Biochemist: A tryptophan lies amid acidic residues at this site on a DUF3240 domain-containing protein from Gammaproteobacteria. Our binder is an antibody Fv.

The target is: MNSDQQLLVLSVPPALEDSLVDWLLENENCAGFTSSLAYGHSHNTQNYNLTEQVTGRQKRIQFQLFGNSQANRAIINGLENEYKNSGLHYWLMPVIEEGRL

The starting design is: VH: DVQLQESGPSLVKPSQTLSLTCSVTGDSIGRKRSSWIRKFPGNRLEYMGFVRFLDYTYYNPSLKSRISITRDTSKNQYYLDLNSVTTEDTATYYCANGPVGYWGQGTLVTVSA VL: DIVLTQSPATLSVTPGNSVSLSCRASQSVYPVLHWYQQKSHESPRLLIKYATNRVSGIPSRFSGSGSGTDFTLSINSVETEDFGMYFCQQTVSYPSTFGGGTKLEIK

A model of the two together, with the target as the first chain:
Amino acid sequence: MNSDQQLLVLSVPPALEDSLVDWLLENENCAGFTSSLAYGHSHNTQNYNLTEQVTGRQKRIQFQLFGNSQANRAIINGLENEYKNSGLHYWLMPVIEEGRL
Amino acid sequence: DVQLQESGPSLVKPSQTLSLTCSVTGDSIGRKRSSWIRKFPGNRLEYMGFVRFLDYTYYNPSLKSRISITRDTSKNQYYLDLNSVTTEDTATYYCANGPVGYWGQGTLVTVSA
Amino acid sequence: DIVLTQSPATLSVTPGNSVSLSCRASQSVYPVLHWYQQKSHESPRLLIKYATNRVSGIPSRFSGSGSGTDFTLSINSVETEDFGMYFCQQTVSYPSTFGGGTKLEIK
Repeated sequence: MNSDQQLLVLSVPPALEDSLVDWLLENENCAGFTSSLAYGHSHNTQNYNLTEQVTGRQKRIQFQLFGNSQANRAIINGLENEYKNSGLHYWLMPVIEEGRL
Repeated sequence: DVQLQESGPSLVKPSQTLSLTCSVTGDSIGRKRSSWIRKFPGNRLEYMGFVRFLDYTYYNPSLKSRISITRDTSKNQYYLDLNSVTTEDTATYYCANGPVGYWGQGTLVTVSA
Repeated sequence: DIVLTQSPATLSVTPGNSVSLSCRASQSVYPVLHWYQQKSHESPRLLIKYATNRVSGIPSRFSGSGSGTDFTLSINSVETEDFGMYFCQQTVSYPSTFGGGTKLEIK
């Protein structure tokens, strides 16, 4: 059996956390997710606010979603339609194995 | 299409609890936020709160200790209880599917002695 | 709370003309702003979600634009059925908040 399981990672500005949590919870293609606080570090600080320029880091909320390629593609398409120009950055990672105990 | 209908008393006395029901047809309330919103005289709208998947709730801090939102997924209904009402709670109450989506027709509730 | 300020409060227009309604936020709401129409004794009707996405079944004469703090609902060639109240809503943070509304009326 071929595995097409993927981890979809979303990185968003903290201000978008609540709206994205709700958007994902209502999305039928999303089986669940985890979220965490992360800090972005970049040599390019053009879009950092004043506090971020002082601290040298940008706060982000990172979401991790497990799903097959069809489900994750549907989620990505919805985000591209409804969260364009929001500062959302995403990437997909293949999953070699997933399980529950 | 999703349809929502509010029901409950149209007149409530001060200090009593306002209890409303939202009946939903055309879709399950299961995963979605089941919201209550009210419109005051003068057209100001206030988002009151929601109940969602796993019965997690959010309540507007302006109402925090007075409000309770619950649901019964087997009946596809959800409920608003607003305790200790005053005349300032006179408003048209709407239920809504999610924070953005379909709204009911609204029900006017007057709080008067 | 994020304050949404709509202008003008009332807009009088002759059918066939085009109008623009403004919604301004006290802080960035990104594209997470929505537009509703409400006619007397009717439920609010979602027109535009996420600033620009027209809901299925909404006539193409309605369009939304903007991001951040400044948003516009445009109605090209207003029809008699378009008269009523229009309000914006942000859902970027809780509590969700609404604008005070713009009444679109004939003449």

Structural biologist: Every structure and shift in binding here comes from computation, not measurement. Numbering is sequential along each chain. Binder residues carry VH or VL; the others are the target's.

Biochemist: Take VH L54G with VL Y94R. The leucine has no stable contact, while the tyrosine touches Asp18 and hydrogen-bonds to Asp22.

Structural biologist: The pair is predicted to be beneficial and becomes the baseline. The glycine makes no lasting contact either, but the arginine forms a salt bridge with Asp22. Charge pairing plausibly helps, though neither change is isolated.

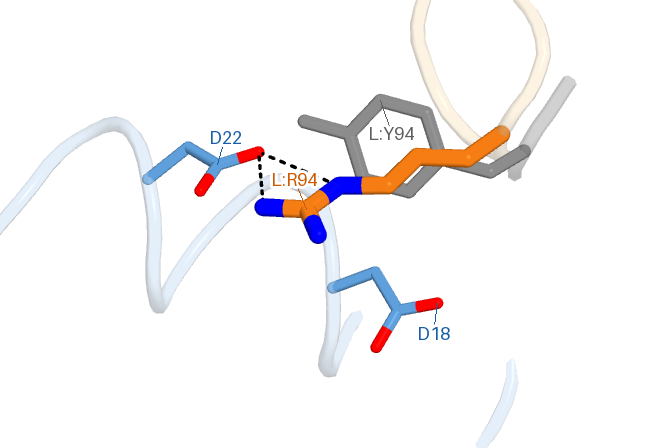
VL Y94R beside Asp18 and Asp22, with the old side chain gray, the new orange and target residues blue. In every panel, a dashed line is a polar contact in that particular model; the text counts only contacts that most of the models share.

Biochemist: What about VH F50M and VL Y50G? The phenylalanine grazes Asp22, and the tyrosine rests against Glu82.

Structural biologist: That comes out behind in the prediction. Methionine likewise grazes Asp22, and glycine hardly reaches Glu82, so losing the tyrosine ring may cost useful packing.

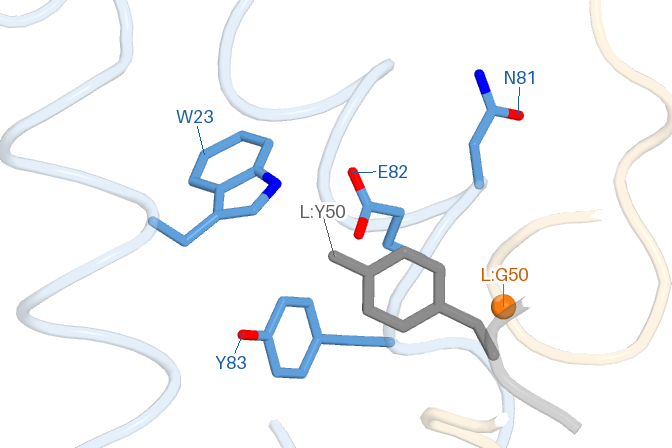
VL Y50G near Trp23, Glu82 and Tyr83.

Biochemist: And VL Y30F with VL K49R? The tyrosine hydrogen-bonds to the Lys84 backbone and touches Asn85 and Ser86; the lysine pairs with Glu82.

Structural biologist: They are predicted to be neutral, so the baseline stays. Phenylalanine, lacking the hydroxyl, lies against Pro13, Ala15, Leu16 and Ser86, perhaps trading a hydrogen bond for packing. Arginine preserves the salt bridge.

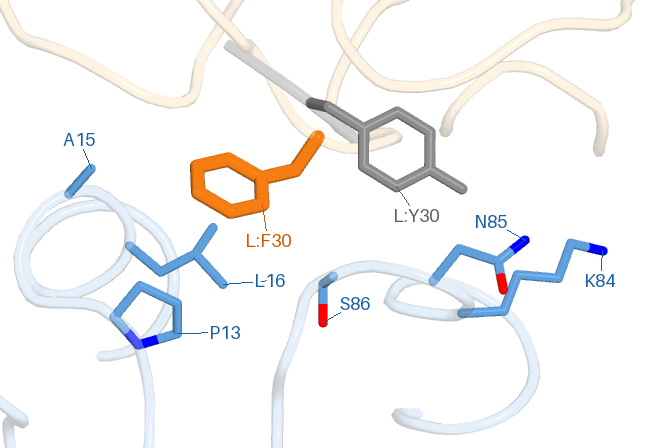
VL Y30F with Pro13, Leu16, Lys84 and Ser86.

Biochemist: Consider VL V32W and VL N53L. The valine skims Leu16, Ser19 and Tyr83; the asparagine hydrogen-bonds to the Asn81 backbone.

Structural biologist: This design is far inferior by the score, with no reliable placement on the target. Tryptophan may be too bulky, and leucine's side chain cannot hydrogen-bond, but both explanations are conjecture.

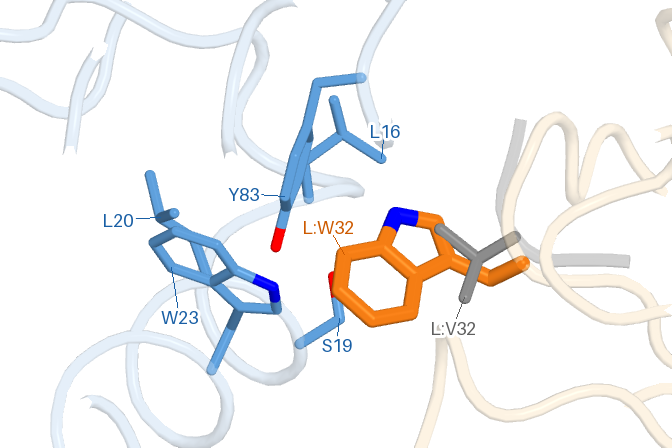
VL V32W among Leu16, Ser19, Trp23 and Tyr83.

Biochemist: How about VH R33H and VH F53L? The arginine forms salt bridges with Asp22 and Glu26; the phenylalanine has no consistent partner.

Structural biologist: They come out far ahead in the prediction and enter the baseline. Histidine nestles against both acids and hydrogen-bonds to them, adding a backbone bond to Glu26. Leucine stays unengaged, while VH Arg31 gains contacts with Glu26 and Asn27. The loop may sit better in this setting, but the changes share the credit.

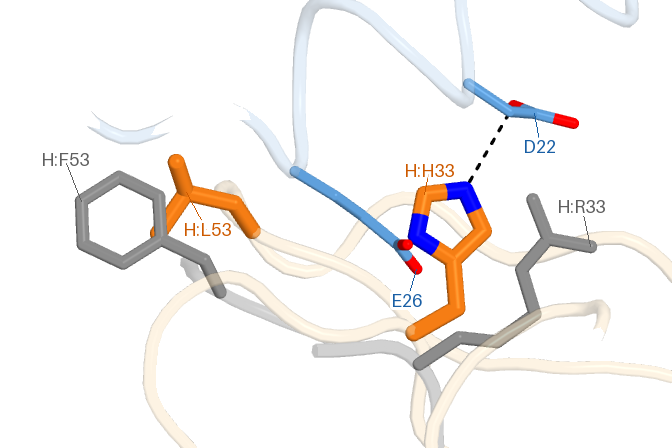
VH R33H and VH F53L with Asp22 and Glu26.

Biochemist: Now VL Y30K with VL K49R. The tyrosine currently covers Pro13, Ala15, Leu16 and Ser86, and the original lysine pairs with Glu82.

Structural biologist: The combination is predicted to be deleterious. Arginine keeps that pairing, while VL Lys30 touches Asn85 and bonds to its backbone. This probably fails to replace the aromatic surface.

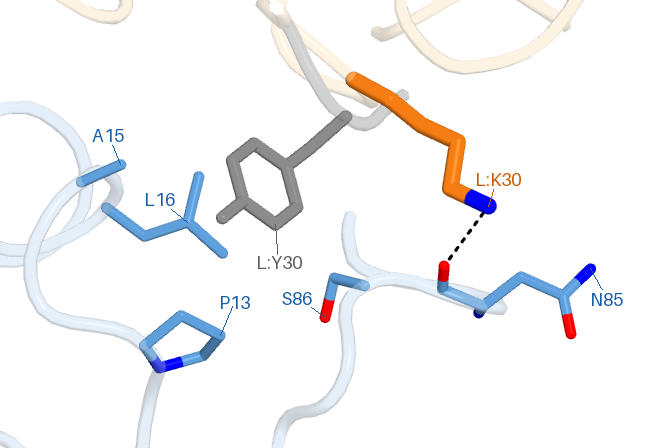
VL Y30K near Pro13, Leu16, Asn85 and Ser86.

Biochemist: What of VH R31G and VL T91V? The arginine hydrogen-bonds to the backbones of Leu25, Asn27 and Cys30 and lies along Glu26 through Glu28. The threonine brushes Ser19.

Structural biologist: The prediction puts this far behind. Valine still brushes Ser19, glycine scarcely meets Leu25 and Glu26, and VH Lys32 loses Glu26. The arginine's missing network is the likelier cause.

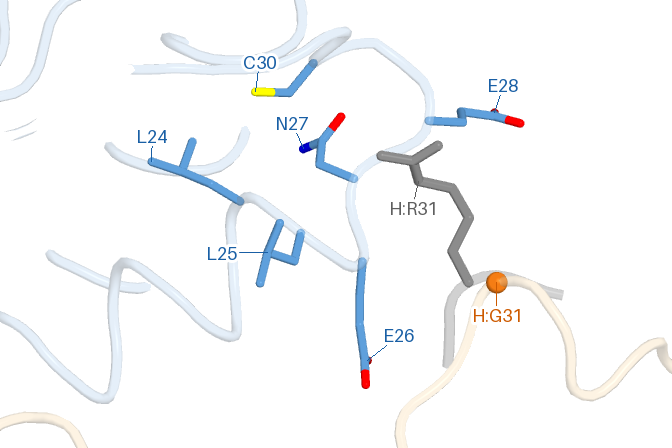
VH R31G beside Leu25, Glu26, Asn27 and Cys30.

Biochemist: And VL Y50V with VL R94Y? The tyrosine leans on Glu82 and Tyr83; the arginine touches Asp18 and pairs with Asp22.

Structural biologist: By the score, that is far inferior. Valine retains only Glu82, and the restored VL Tyr94 meets Asp22 with a hydrogen bond in place of the salt bridge. Reduced packing and lost charge could both matter.

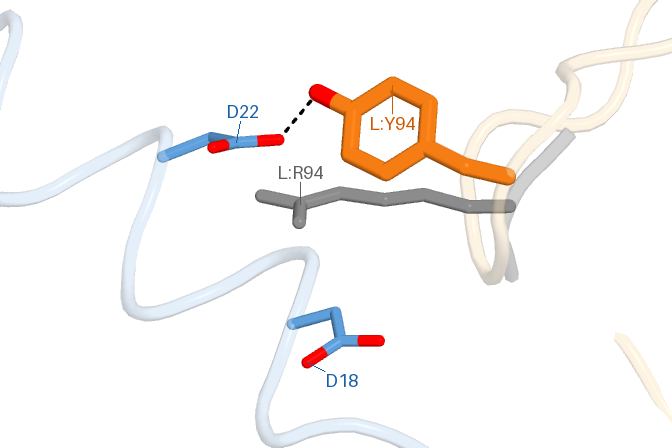
VL R94Y with Asp18 and Asp22.

Biochemist: Suppose VH R31D accompanies VL V32W. The arginine has that backbone network, and the valine now contacts Tyr83.

Structural biologist: This is predicted to be strongly deleterious, and no trustworthy complex emerges. Aspartate might be repelled by Glu26 and Glu28, and tryptophan might again crowd the interface.

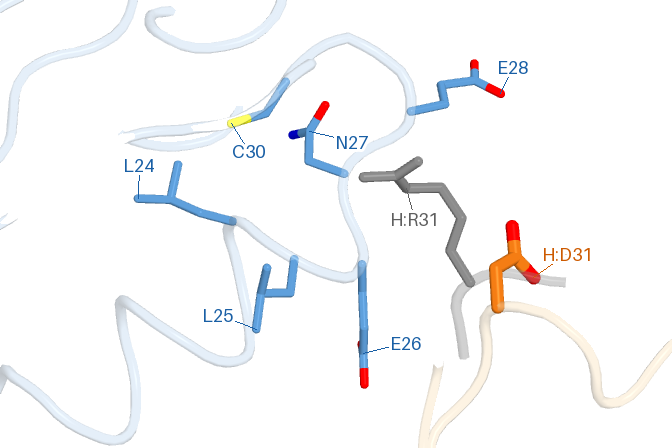
VH R31D near Glu26, Asn27 and Glu28.

Biochemist: How do VH H33R and VL Y30G fare? The histidine bonds to Asp22 and Glu26; the tyrosine covers Pro13, Ala15, Leu16 and Ser86.

Structural biologist: They fall far behind in the prediction. Arginine forms salt bridges with both acids, but glycine only skims Leu16, and VH Arg31 loses bonds to Asn27 and Cys30. Ring removal and a disturbed loop may each contribute.

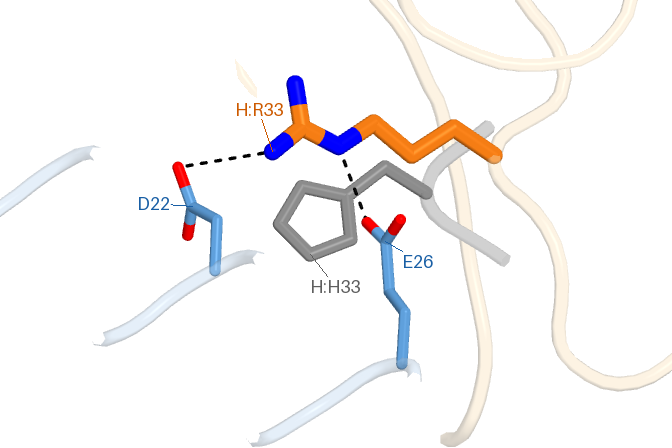
VH H33R with Asp22 and Glu26.

Biochemist: Take VH P99V with VL V92L. The proline just reaches Asp22 and Glu26; the original valine grazes Ala15, Leu16, Asp18 and Ser19.

Structural biologist: This design is superior by the score and becomes the baseline. VH Val99 fits against both acids, and its backbone hydrogen-bonds to Glu26, while the leucine settles on Leu16. Both could help: replacing proline frees a backbone NH, and leucine reaches farther.

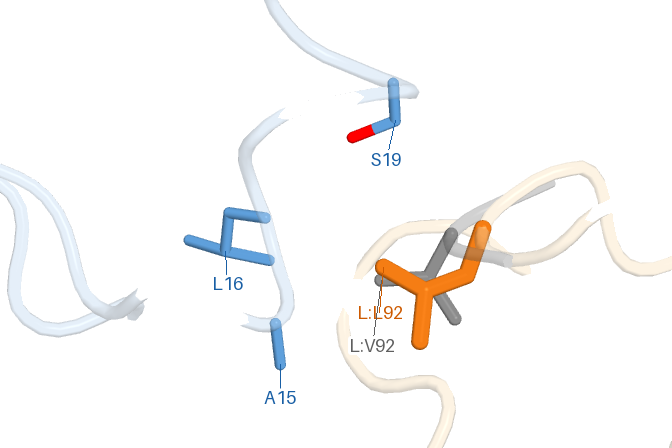
VL V92L beside Ala15, Leu16 and Ser19.

Biochemist: What about VL V32I and VL L92D? The valine now touches Ser19, and the leucine touches Leu16.

Structural biologist: That comes out far behind, without a dependable predicted arrangement. A charge beside Leu16, on an already acidic target, seems unfavorable, and even isoleucine may be too large.

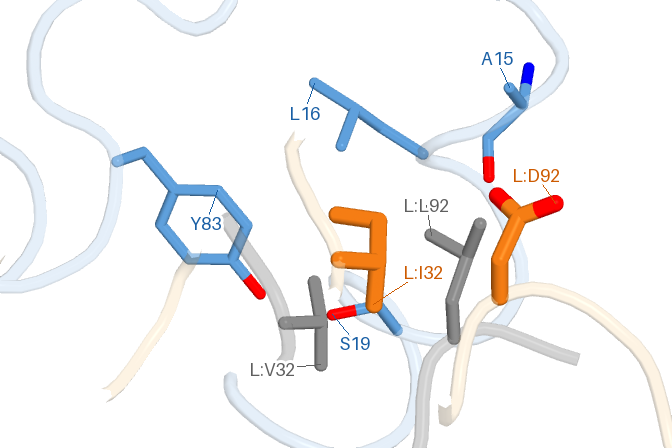
VL V32I and VL L92D with Leu16, Ser19 and Tyr83.

Biochemist: And VH H33R with VH V99R? Both existing residues contact Asp22 and Glu26.

Structural biologist: Together they are predicted to be deleterious. VH Arg33 pairs with both acids, while VH Arg99 touches Asp22 and bonds to the Ser19 backbone. Both keep their backbone bonds to Glu26, so the contacts don't readily explain the decline.

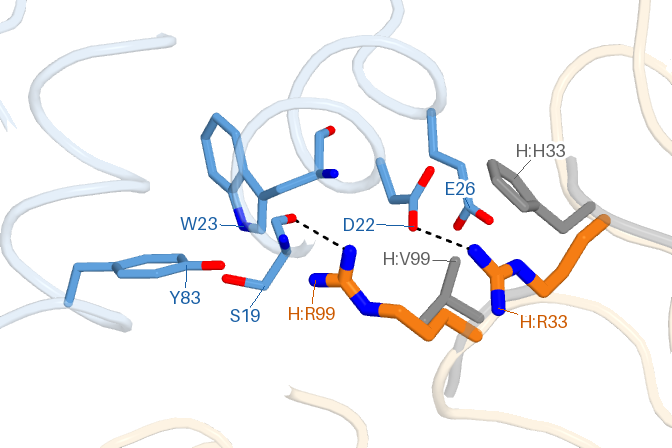
VH V99R and VH H33R near Ser19, Asp22 and Glu26.

Biochemist: Consider VH H33R with VH L53F. The histidine bonds to both acids, and the leucine brushes Leu25.

Structural biologist: The prediction is neutral, leaving the baseline unchanged. Arginine pairs with Asp22 and keeps the backbone bond to Glu26; phenylalanine rests on Leu25. This reverses the pair behind an earlier large gain, so its advantage apparently depends on context, perhaps fading once VH Val99 engages those acids.

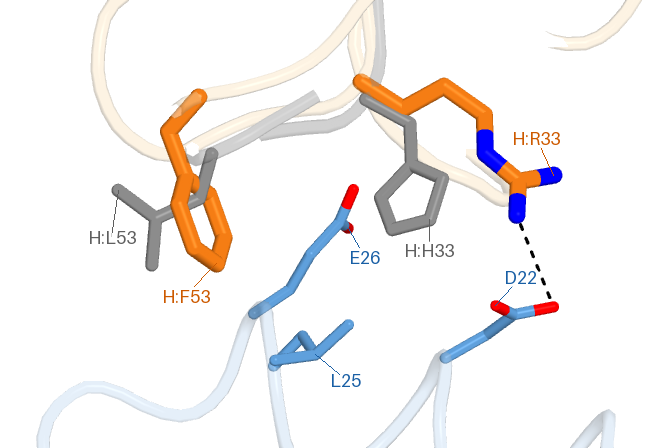
VH H33R and VH L53F with Asp22, Leu25 and Glu26.

Biochemist: What of VH G98H and VL P31N? The glycine hardly meets Glu26; the proline sits against Tyr83 and Ser86.

Structural biologist: They are inferior by the score. Histidine hydrogen-bonds to Glu26 and asparagine to the Glu82 backbone, but proline's packing disappears and VH Lys32 loses its packing with Glu26. The new bonds may not repay those losses.

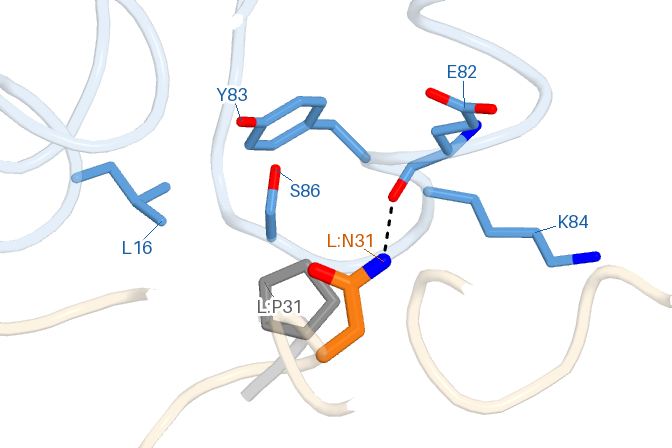
VL P31N near Glu82, Tyr83 and Ser86.

Biochemist: Which design is best overall?

Structural biologist: The one carrying VH R33H, F53L, L54G and P99V with VL V92L and Y94R. It comes out far ahead of the start, with a confidently predicted interface.

Its sequence is: VH: DVQLQESGPSLVKPSQTLSLTCSVTGDSIGRKHSSWIRKFPGNRLEYMGFVRLGDYTYYNPSLKSRISITRDTSKNQYYLDLNSVTTEDTATYYCANGVVGYWGQGTLVTVSA VL: DIVLTQSPATLSVTPGNSVSLSCRASQSVYPVLHWYQQKSHESPRLLIKYATNRVSGIPSRFSGSGSGTDFTLSINSVETEDFGMYFCQQTLSRPSTFGGGTKLEIK

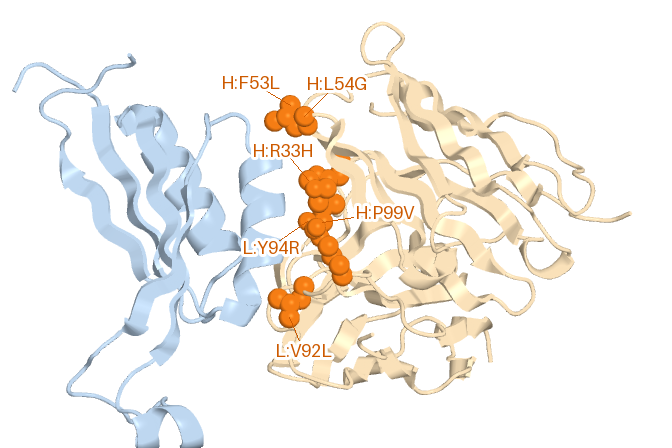
The final complex, with the target pale blue, the binder pale orange and side chains differing from the start as orange spheres.

Biochemist: So what does this target want?

Structural biologist: The changes come in pairs, so individual preferences are inferred. Around Asp22 and Glu26, the predictions favor hydrogen-bond donors and well-placed positive charge: VL Arg94, VH Val99 with its backbone NH, and VH His33, though arginine can serve there in some settings. VH Arg31 should lie along Glu26 through Glu28.

Elsewhere they favor aromatic rings at VL 30 and VL 50, the latter against Trp23, Glu82 and Tyr83, along with compact VL Pro31 and VL Val32, a cation at VL 49 for Glu82, and VL Leu92 for Leu16. They disfavor stripping those rings or VH Arg31 to glycine, enlarging VL 32, placing acids at VH 31 or VL 92, and putting arginine at both VH 33 and VH 99.